# Nanobody swaps at the surface of a carotenoid oxygenase

The target is a carotenoid oxygenase family protein from Synechococcales, possibly a single domain of it. The site spans several strands and adjoining loops, with a mix of hydrophobic and charged side chains.

Target sequence: GERCCEFATVHPRRQGRRHRCVWMAVAQRETGNGPLQAIEKLDMDTGRRWTWSAAPRGFVSEPVLVPHPHNAAEDAGWILSLVWNGARRASDVVILRAGDLQLQAVLRLPLAVPHGLHGSWSRRDITPPAP

Starting nanobody (VHH, 125 residues): EVQLVESGGGLVQPGGSLRLSCAASGFTDSDGDMAWFRQAPGKEREGVSGIHPYYDATYYADSVKGRFTISSDNAKNTVYLQMNSLRPEDTAVYYCARDGGDFWLPLNEKRYDYWGKGTLVTVSS

Modelled complex:
């Protein structure tokens, strides 16, 4: 089985260019196609990693970086992820500080938003949507 | 009927310790966020510490970091505040609060819908 480490995201000004920081959704377990339950930040220069986990009953989606409007550092800003919250049987949007993944806020949605199928489909279907 | 009941307040000398408890009852979910606020006489109520028990996140006001520790016992629906190295400026009524809304933002008083009656902590020689 393959290590489940998906949806790498970098700072928007560093896409297609040299970058130091990468954020990704990861499985709690290392092997197989286990569900994505954590967000990981990797500093590619030092190899240092930070992790925020929604385990055991939460399941994360692709992290989205929102850059800090007044701090140009590559890891300044916030990471947003849609999380299925097993205790509520509904989705949350979590907001993490990009630099250290400390949880900053949670928006509780009144329903479950599917996100596992959504991610897989987007990677395989490269046809641009019609305007 | 939902209730939050604080206990553990009292008179203590500077440098001493107290442990506050907040027992929650009547809540139907297990994902409620809990926080401690305090209000000294003549001052606005301020956030002290908070905990998100589902995501296991804890928060502290700068004035209490390193001295206070928040924890929870989810089986008992109880949140604790261990207060060490107490100072006279920690004198206040301490309130337990629980978020019942759509949006959690730690230590923001307006996001907490349920409040206890408070327990007095006095730090004095």
């Amino acid at each position: 089985g393959e290590r489940c480490c998906e949806f790498a995201t970098v700072h928007p000004r560093r896409q297609g260019r040299r970058h130091r920081c990468v954020w990704m959704a990861v499985a709690q377990r290392e092997t197989g196609n286990g569900p994505l339950q954590a967000i990981e930040k990797l500093d590619m220069d030092t190899g240092r990693r930070w992790t925020w986990s929604a385990a055991p009953r939460g399941f994360v989606s692709e992290p989205v970086l929102v850059p800090h409007p007044h701090n140009a550092a590559e890891d300044a800003g916030w990471i947003l992820s849609l999380v299925w919250n097993g205790a509520r049987r509904a989705s949350d949007v979590v907001i993490l500080r990009a630099g250290d993944l400390q949880l900053q806020a949670v928006l509780r949605l009144p329903l479950a938003v599917p996100h596992g199928l959504h991610g897989s489909w987007s990677r395989r279907d490269i046809t641009p949507p019609a305007p | 009927e939902v209730q939050l009941v604080e206990s553990g307040g009292g008179l203590v000398q500077p440098g001493g310790s107290l442990r506050l408890s907040c027992a929650a009852s009547g809540f139907t979910d297990s994902d409620g966020d809990m926080a401690w606020f305090r209000q000294a006489p003549g001052k606005e109520r301020e956030g002290v510490s908070g905990i998100h028990p589902y995501y296991d996140a804890t928060y502290y006001a700068d004035s209490v970091k390193g001295r206070f520790t928040i924890s929870s016992d989810n089986a008992k629906n109880t949140v604790y505040l261990q207060m060490n190295s107490l100072r006279p400026e920690d004198t206040a009524v301490y309130y337990c609060a629980r978020d019942g809304g759509d949006f959690w933002l730690p230590l923001n008083e307006k996001r907490y819908d349920y409040w206890g009656k408070g327990t007095l902590v006095t730090v004095s020689s």

Numbering is sequential along each chain. All structures and binding changes are computed, not measured.

Initially, the binder's CDR2 lies against target W52, N85 and their surroundings, CDR3 runs along target L103–R108, and CDR1 reaches target N85, R88 and R108. Each mutant is made from the incumbent, the best design so far, and compared with it. All swaps are in the binder.

## 1. Y55→H and D102→G

With Y55→H in CDR2 and D102→G in CDR3, the modelled interaction gets much weaker. Binder Y55 nestles among target W52, A54, V83, V94, L103 and V106 and hydrogen-bonds to target D92, while binder D102 pairs backbones with target R108. Smaller, more polar histidine may suit that hydrophobic patch poorly, but the mutant cannot be placed reliably.

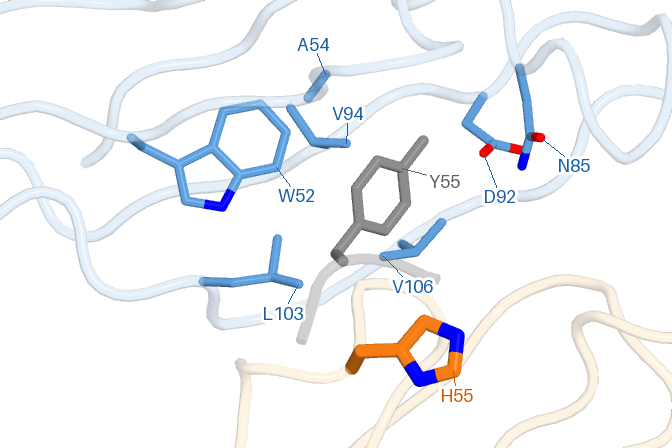
Y55→H overlaid on the incumbent's pose, with the old side chain gray, the new one orange and target residues, including W52, D92 and V94, blue. Throughout, dashed lines are the polar contacts of just the one model drawn; only those that persist from model to model count as bonds in the text.

## 2. L105→I and P106→V

The CDR3 swaps L105→I and P106→V strengthen the modelled interaction, and this mutant becomes the incumbent. Binder position 105 remains marginal. Where proline only grazed target Q104, valine rests against it and forms a backbone hydrogen bond, plausibly using the amide hydrogen that proline lacks. Binder H52 and Y59 also gain packing against target L103.

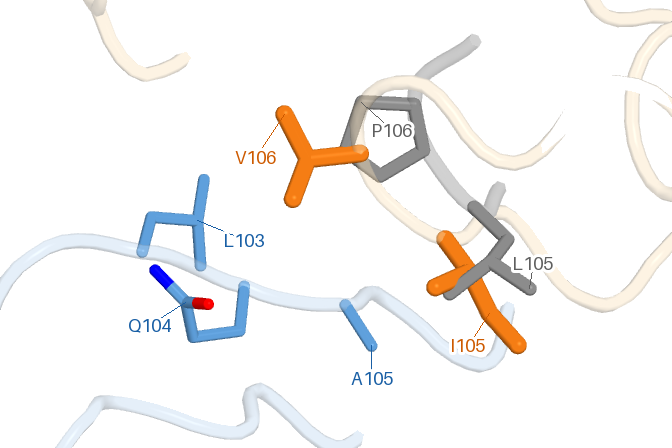
P106→V and L105→I beside target L103, Q104 and A105.

## 3. Y59→L and W104→Y

Y59→L in CDR2 and W104→Y in CDR3 leave the modelled interaction far weaker. In the incumbent, Y59 contacts target Q102 and L103 and hydrogen-bonds to the latter's backbone, while binder W104 covers target L103–V106. Leucine lacks the hydroxyl and tyrosine offers a smaller ring, so either could contribute; no dependable pose emerges.

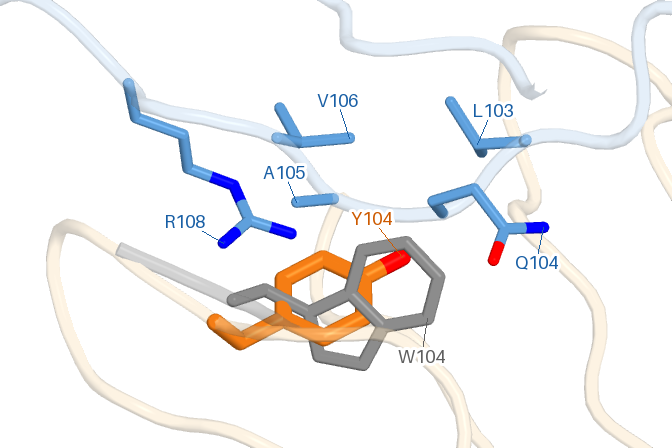
W104→Y with target L103–V106 and R108.

## 4. D31→S and Y55→T

Combining D31→S in CDR1 with Y55→T sharply weakens the modelled interaction. Binder D31 only skims target A87, R88 and R108, so the likelier cause is that threonine cannot span the patch under binder Y55. The new contacts are uncertain.

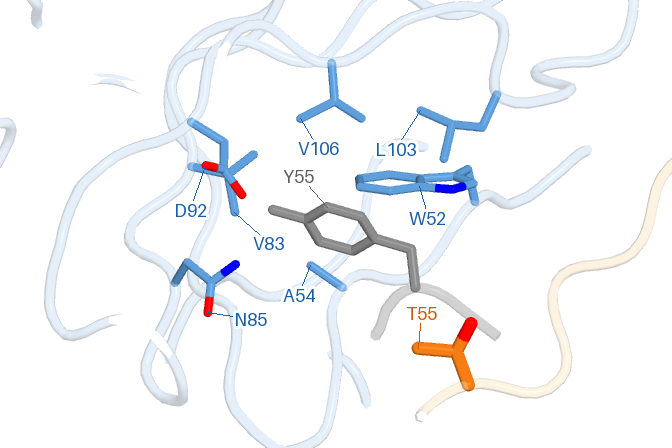
Y55→T overlaid on the incumbent's pose, near target W52, V83 and D92.

## 5. Y55→F and Y59→R

After Y55→F and Y59→R, the modelled interaction is weaker. Phenylalanine keeps target W52, L103 and V106 but loses the other packing and the hydrogen bond to target D92. Arginine finds no lasting partner in place of target Q102 and L103. The pose shifts, and new contacts, including a salt bridge from binder D29 to target R108, apparently do not compensate.

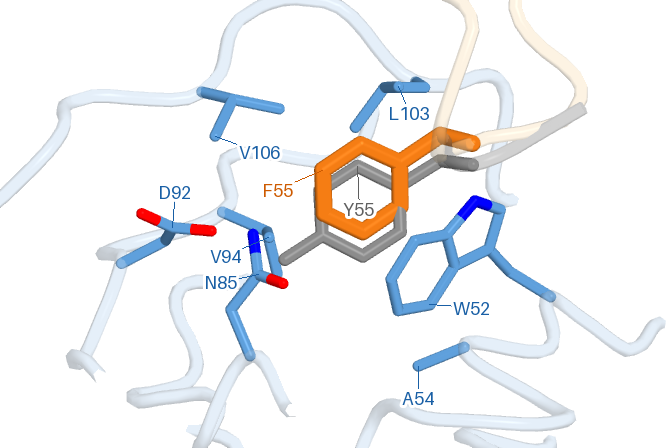
Y55→F among target W52, D92, L103 and V106.

## 6. F103→G and I105→T

The mutant carrying F103→G and I105→T in CDR3 has a much weaker modelled interaction. Binder F103 lies on target V106 and L107, whereas binder I105 is peripheral. Removing the ring probably uncovers hydrophobic surface, although there is no trustworthy pose to show it.

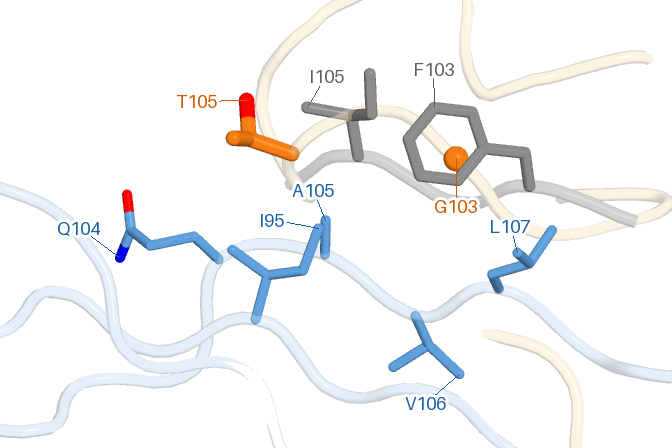
F103→G and I105→T overlaid on the incumbent's pose, with target I95 and Q104–L107.

## 7. Y59→N and W104→I

Y59→N and W104→I together weaken the modelled interaction. The hydrogen bonds to the backbones of target L103 and V106 survive. However, asparagine loses tyrosine's packing, and isoleucine touches target V106 and R108 instead of covering L103–V106. This suggests that broad aromatic surfaces add something beyond the hydrogen bonds.

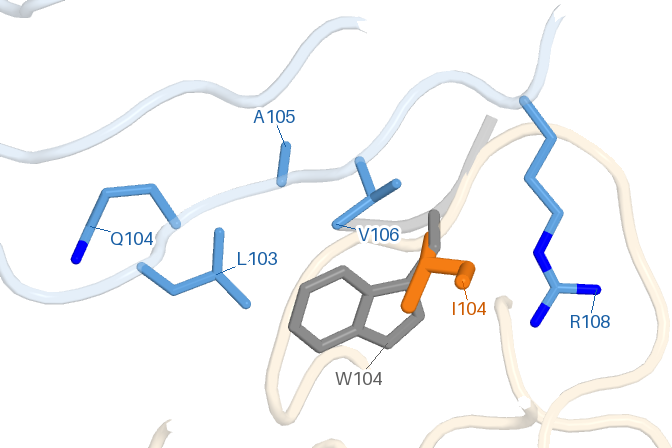
W104→I beside target L103–V106 and R108.

## 8. D31→Y and Y55→L

With D31→Y and Y55→L, the modelled interaction weakens greatly. The first swap adds bulk at the interface rim. The second keeps a hydrophobic side chain but removes the ring and the hydroxyl that reaches target D92. Hydrophobicity alone may be insufficient there, though the mutant's placement is unresolved.

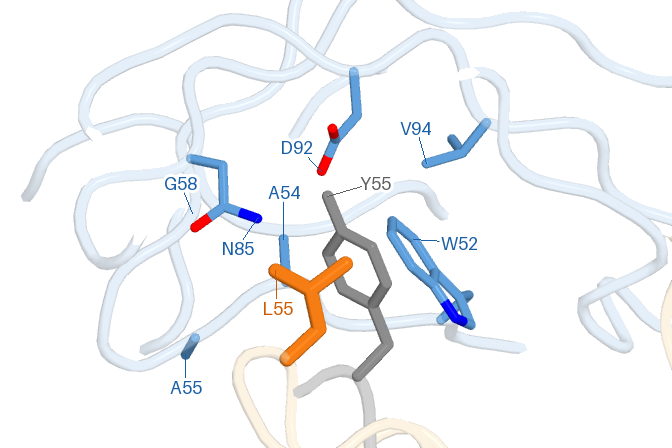
Y55→L near target W52, A54, D92 and V94.

## 9. Y54→F and Y55→A

The adjacent CDR2 swaps Y54→F and Y55→A make the modelled interaction far weaker. Binder Y54 hydrogen-bonds to target N85 and the backbones of target R57, G58 and G86. Phenylalanine has no hydroxyl for such bonds, and alanine would leave most of the neighbouring hydrophobic patch bare. No reliable pose is available to test either explanation.

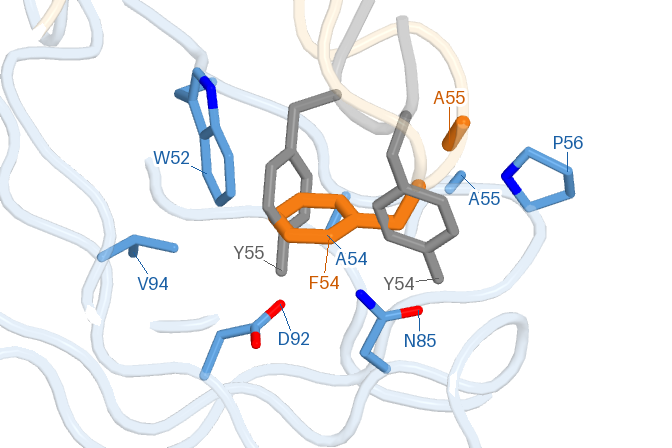
Y54→F and Y55→A with target W52, A54, N85 and D92.

## 10. Y55→F and T58→S

Pairing Y55→F with T58→S in CDR2 gives a much weaker modelled interaction. Binder T58 merely brushes target Q102, which points to the lost bond between binder Y55 and target D92. That reading agrees with mutant 5, but the pose here is uncertain and neither mutant isolates Y55→F.

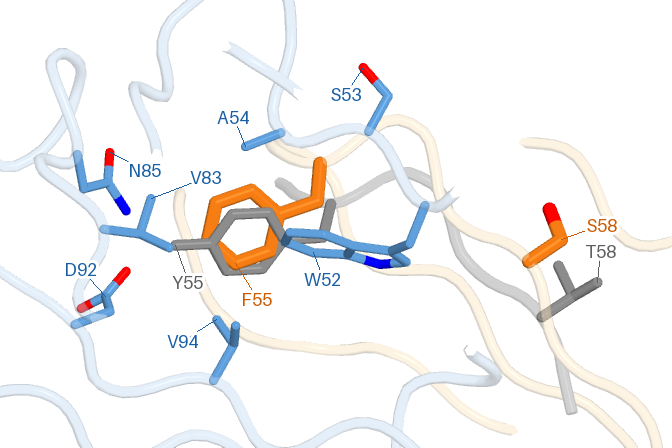
Y55→F and T58→S with target W52, V83, D92 and V94.

## 11. D102→E and F103→L

With D102→E and F103→L in CDR3, the modelled interaction gets stronger, and both swaps enter the incumbent. Glutamate retains the backbone hydrogen bond with target R108 and adds packing against target L107, perhaps through its longer side chain. Leucine keeps phenylalanine's contact with target L107 but not with V106. Binder Y59 loses its packing against target L103.

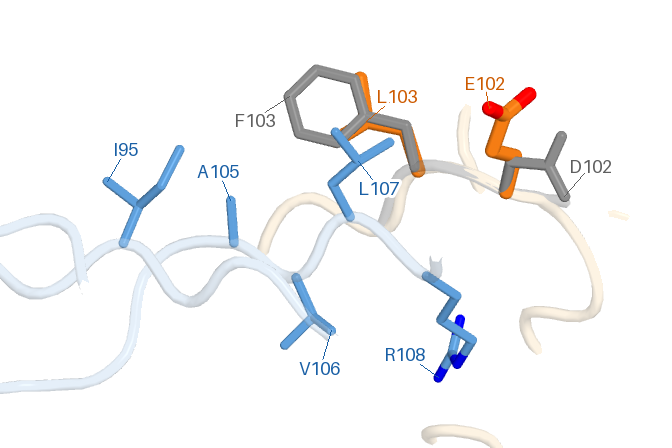
F103→L and D102→E beside target I95 and A105–R108.

## 12. Y54→F and L103→F

Y54→F and the reversion L103→F leave the modelled interaction essentially unchanged, so the incumbent stays. Binder F54 loses tyrosine's hydrogen bonds but still lies against target R57, N85 and A87. Binder F103 extends from target L107 onto A105 and V106. Either the hydroxyl is dispensable or gains elsewhere offset its loss.

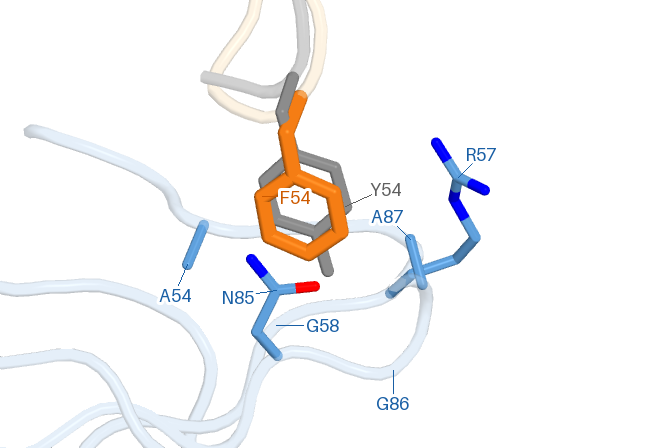
Y54→F among target R57, G58, N85 and A87.

## 13. E102→D and I105→L

The reversions E102→D and I105→L greatly weaken the modelled interaction. Aspartate keeps the backbone bond with target R108 but loses packing against L107, while leucine settles against target A105. These small contact changes do not explain so large a drop.

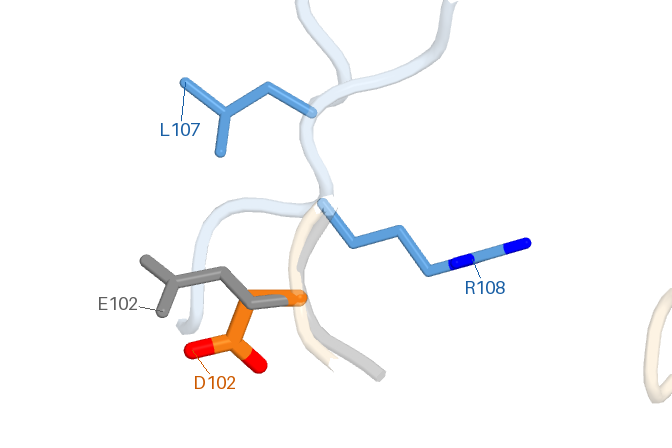
E102→D next to target L107 and R108.

## 14. D33→P and A57→S

D33→P in CDR1 and A57→S in CDR2 yield a stronger modelled interaction and a new incumbent. Binder position 33 hardly reaches target R108 before or after. Serine sits against target L103, which alanine only grazed. Binder Y59 gains packing against target Q102, while binder Y54 loses its bond to target G58. A closer CDR2 fit may be responsible, but either swap could promote it.

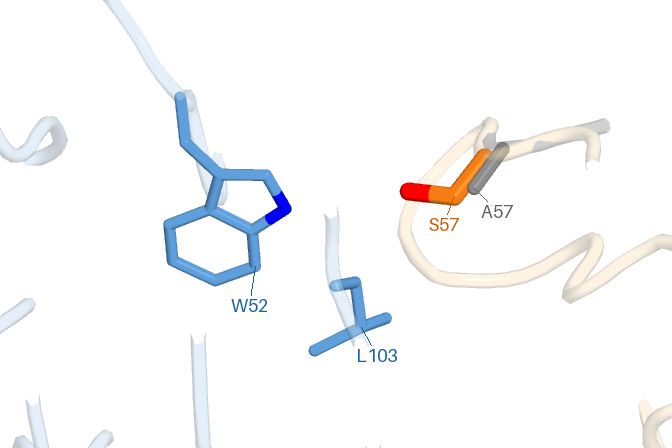
A57→S with target W52 and L103.

## 15. P53→V and R111→Y

After P53→V in CDR2 and R111→Y in CDR3, the modelled interaction is about the same, and neither swap is kept. Consistent with this, neither position makes persistent contact with the target in either design.

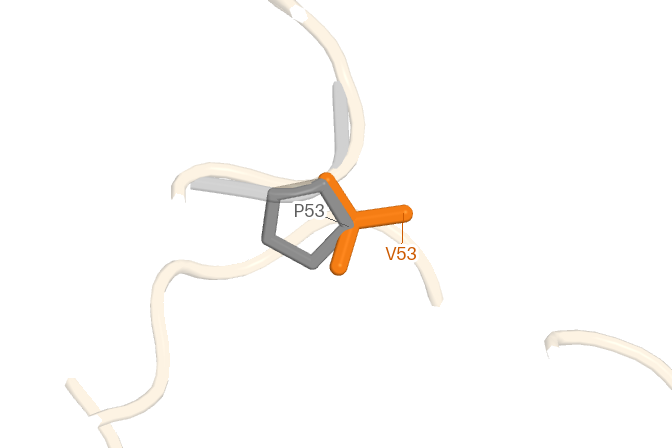
P53→V, with no target residue near enough to draw.

## 16. Y54→V and W104→Y

Y54→V with W104→Y makes the modelled interaction weaker. Valine only skims target R57, N85 and A87 and makes none of tyrosine's hydrogen bonds. Binder Y104 keeps its backbone bond and packing with target V106 but no longer covers target L103 and A105. New contacts from binder D31 to target N85 and R88 appear not to make up for the smaller side chains.

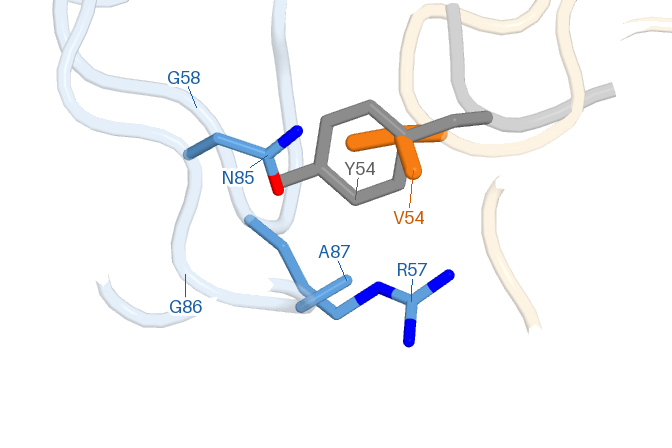
Y54→V near target R57, G58 and N85–A87.

## The resulting design

The best design is mutant 14, carrying D33→P, A57→S, D102→E, F103→L, L105→I and P106→V. Its modelled interaction is much stronger than that of the starting design, and its interface is predicted with moderate confidence.

Final sequence: EVQLVESGGGLVQPGGSLRLSCAASGFTDSDGPMAWFRQAPGKEREGVSGIHPYYDSTYYADSVKGRFTISSDNAKNTVYLQMNSLRPEDTAVYYCARDGGELWIVLNEKRYDYWGKGTLVTVSS

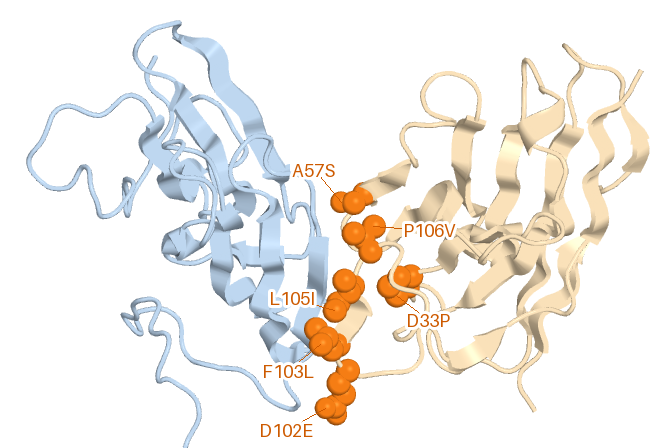
The final complex, with the target pale blue, the binder pale orange and side chains that differ from the start as orange spheres.

## What the predictions favor

Because the swaps come in pairs, preferences at single positions are inferences. In CDR2, the predictions favor tyrosine at binder position 55, with its ring on the hydrophobic patch around target W52 and its hydroxyl at target D92. Binder position 54 appears to need an aromatic ring more than a hydroxyl. Binder Y59 and a small serine at 57 suit the target's Q102–L103 loop.

In CDR3, they favor backbone pairing of binder positions 102, 104 and 106 with target R108, V106 and Q104, respectively. The preferred binder side chains are glutamate at 102, leucine or possibly phenylalanine at 103, tryptophan at 104, isoleucine at 105 and valine rather than proline at 106. Acidic binder D29 and D99 complement target R108.

The changes to avoid are replacing binder Y55 or Y59, shrinking binder Y54 to valine or W104 to a smaller residue, and removing the side chain at binder position 103. Every mutant that includes one of them has a weaker modelled interaction.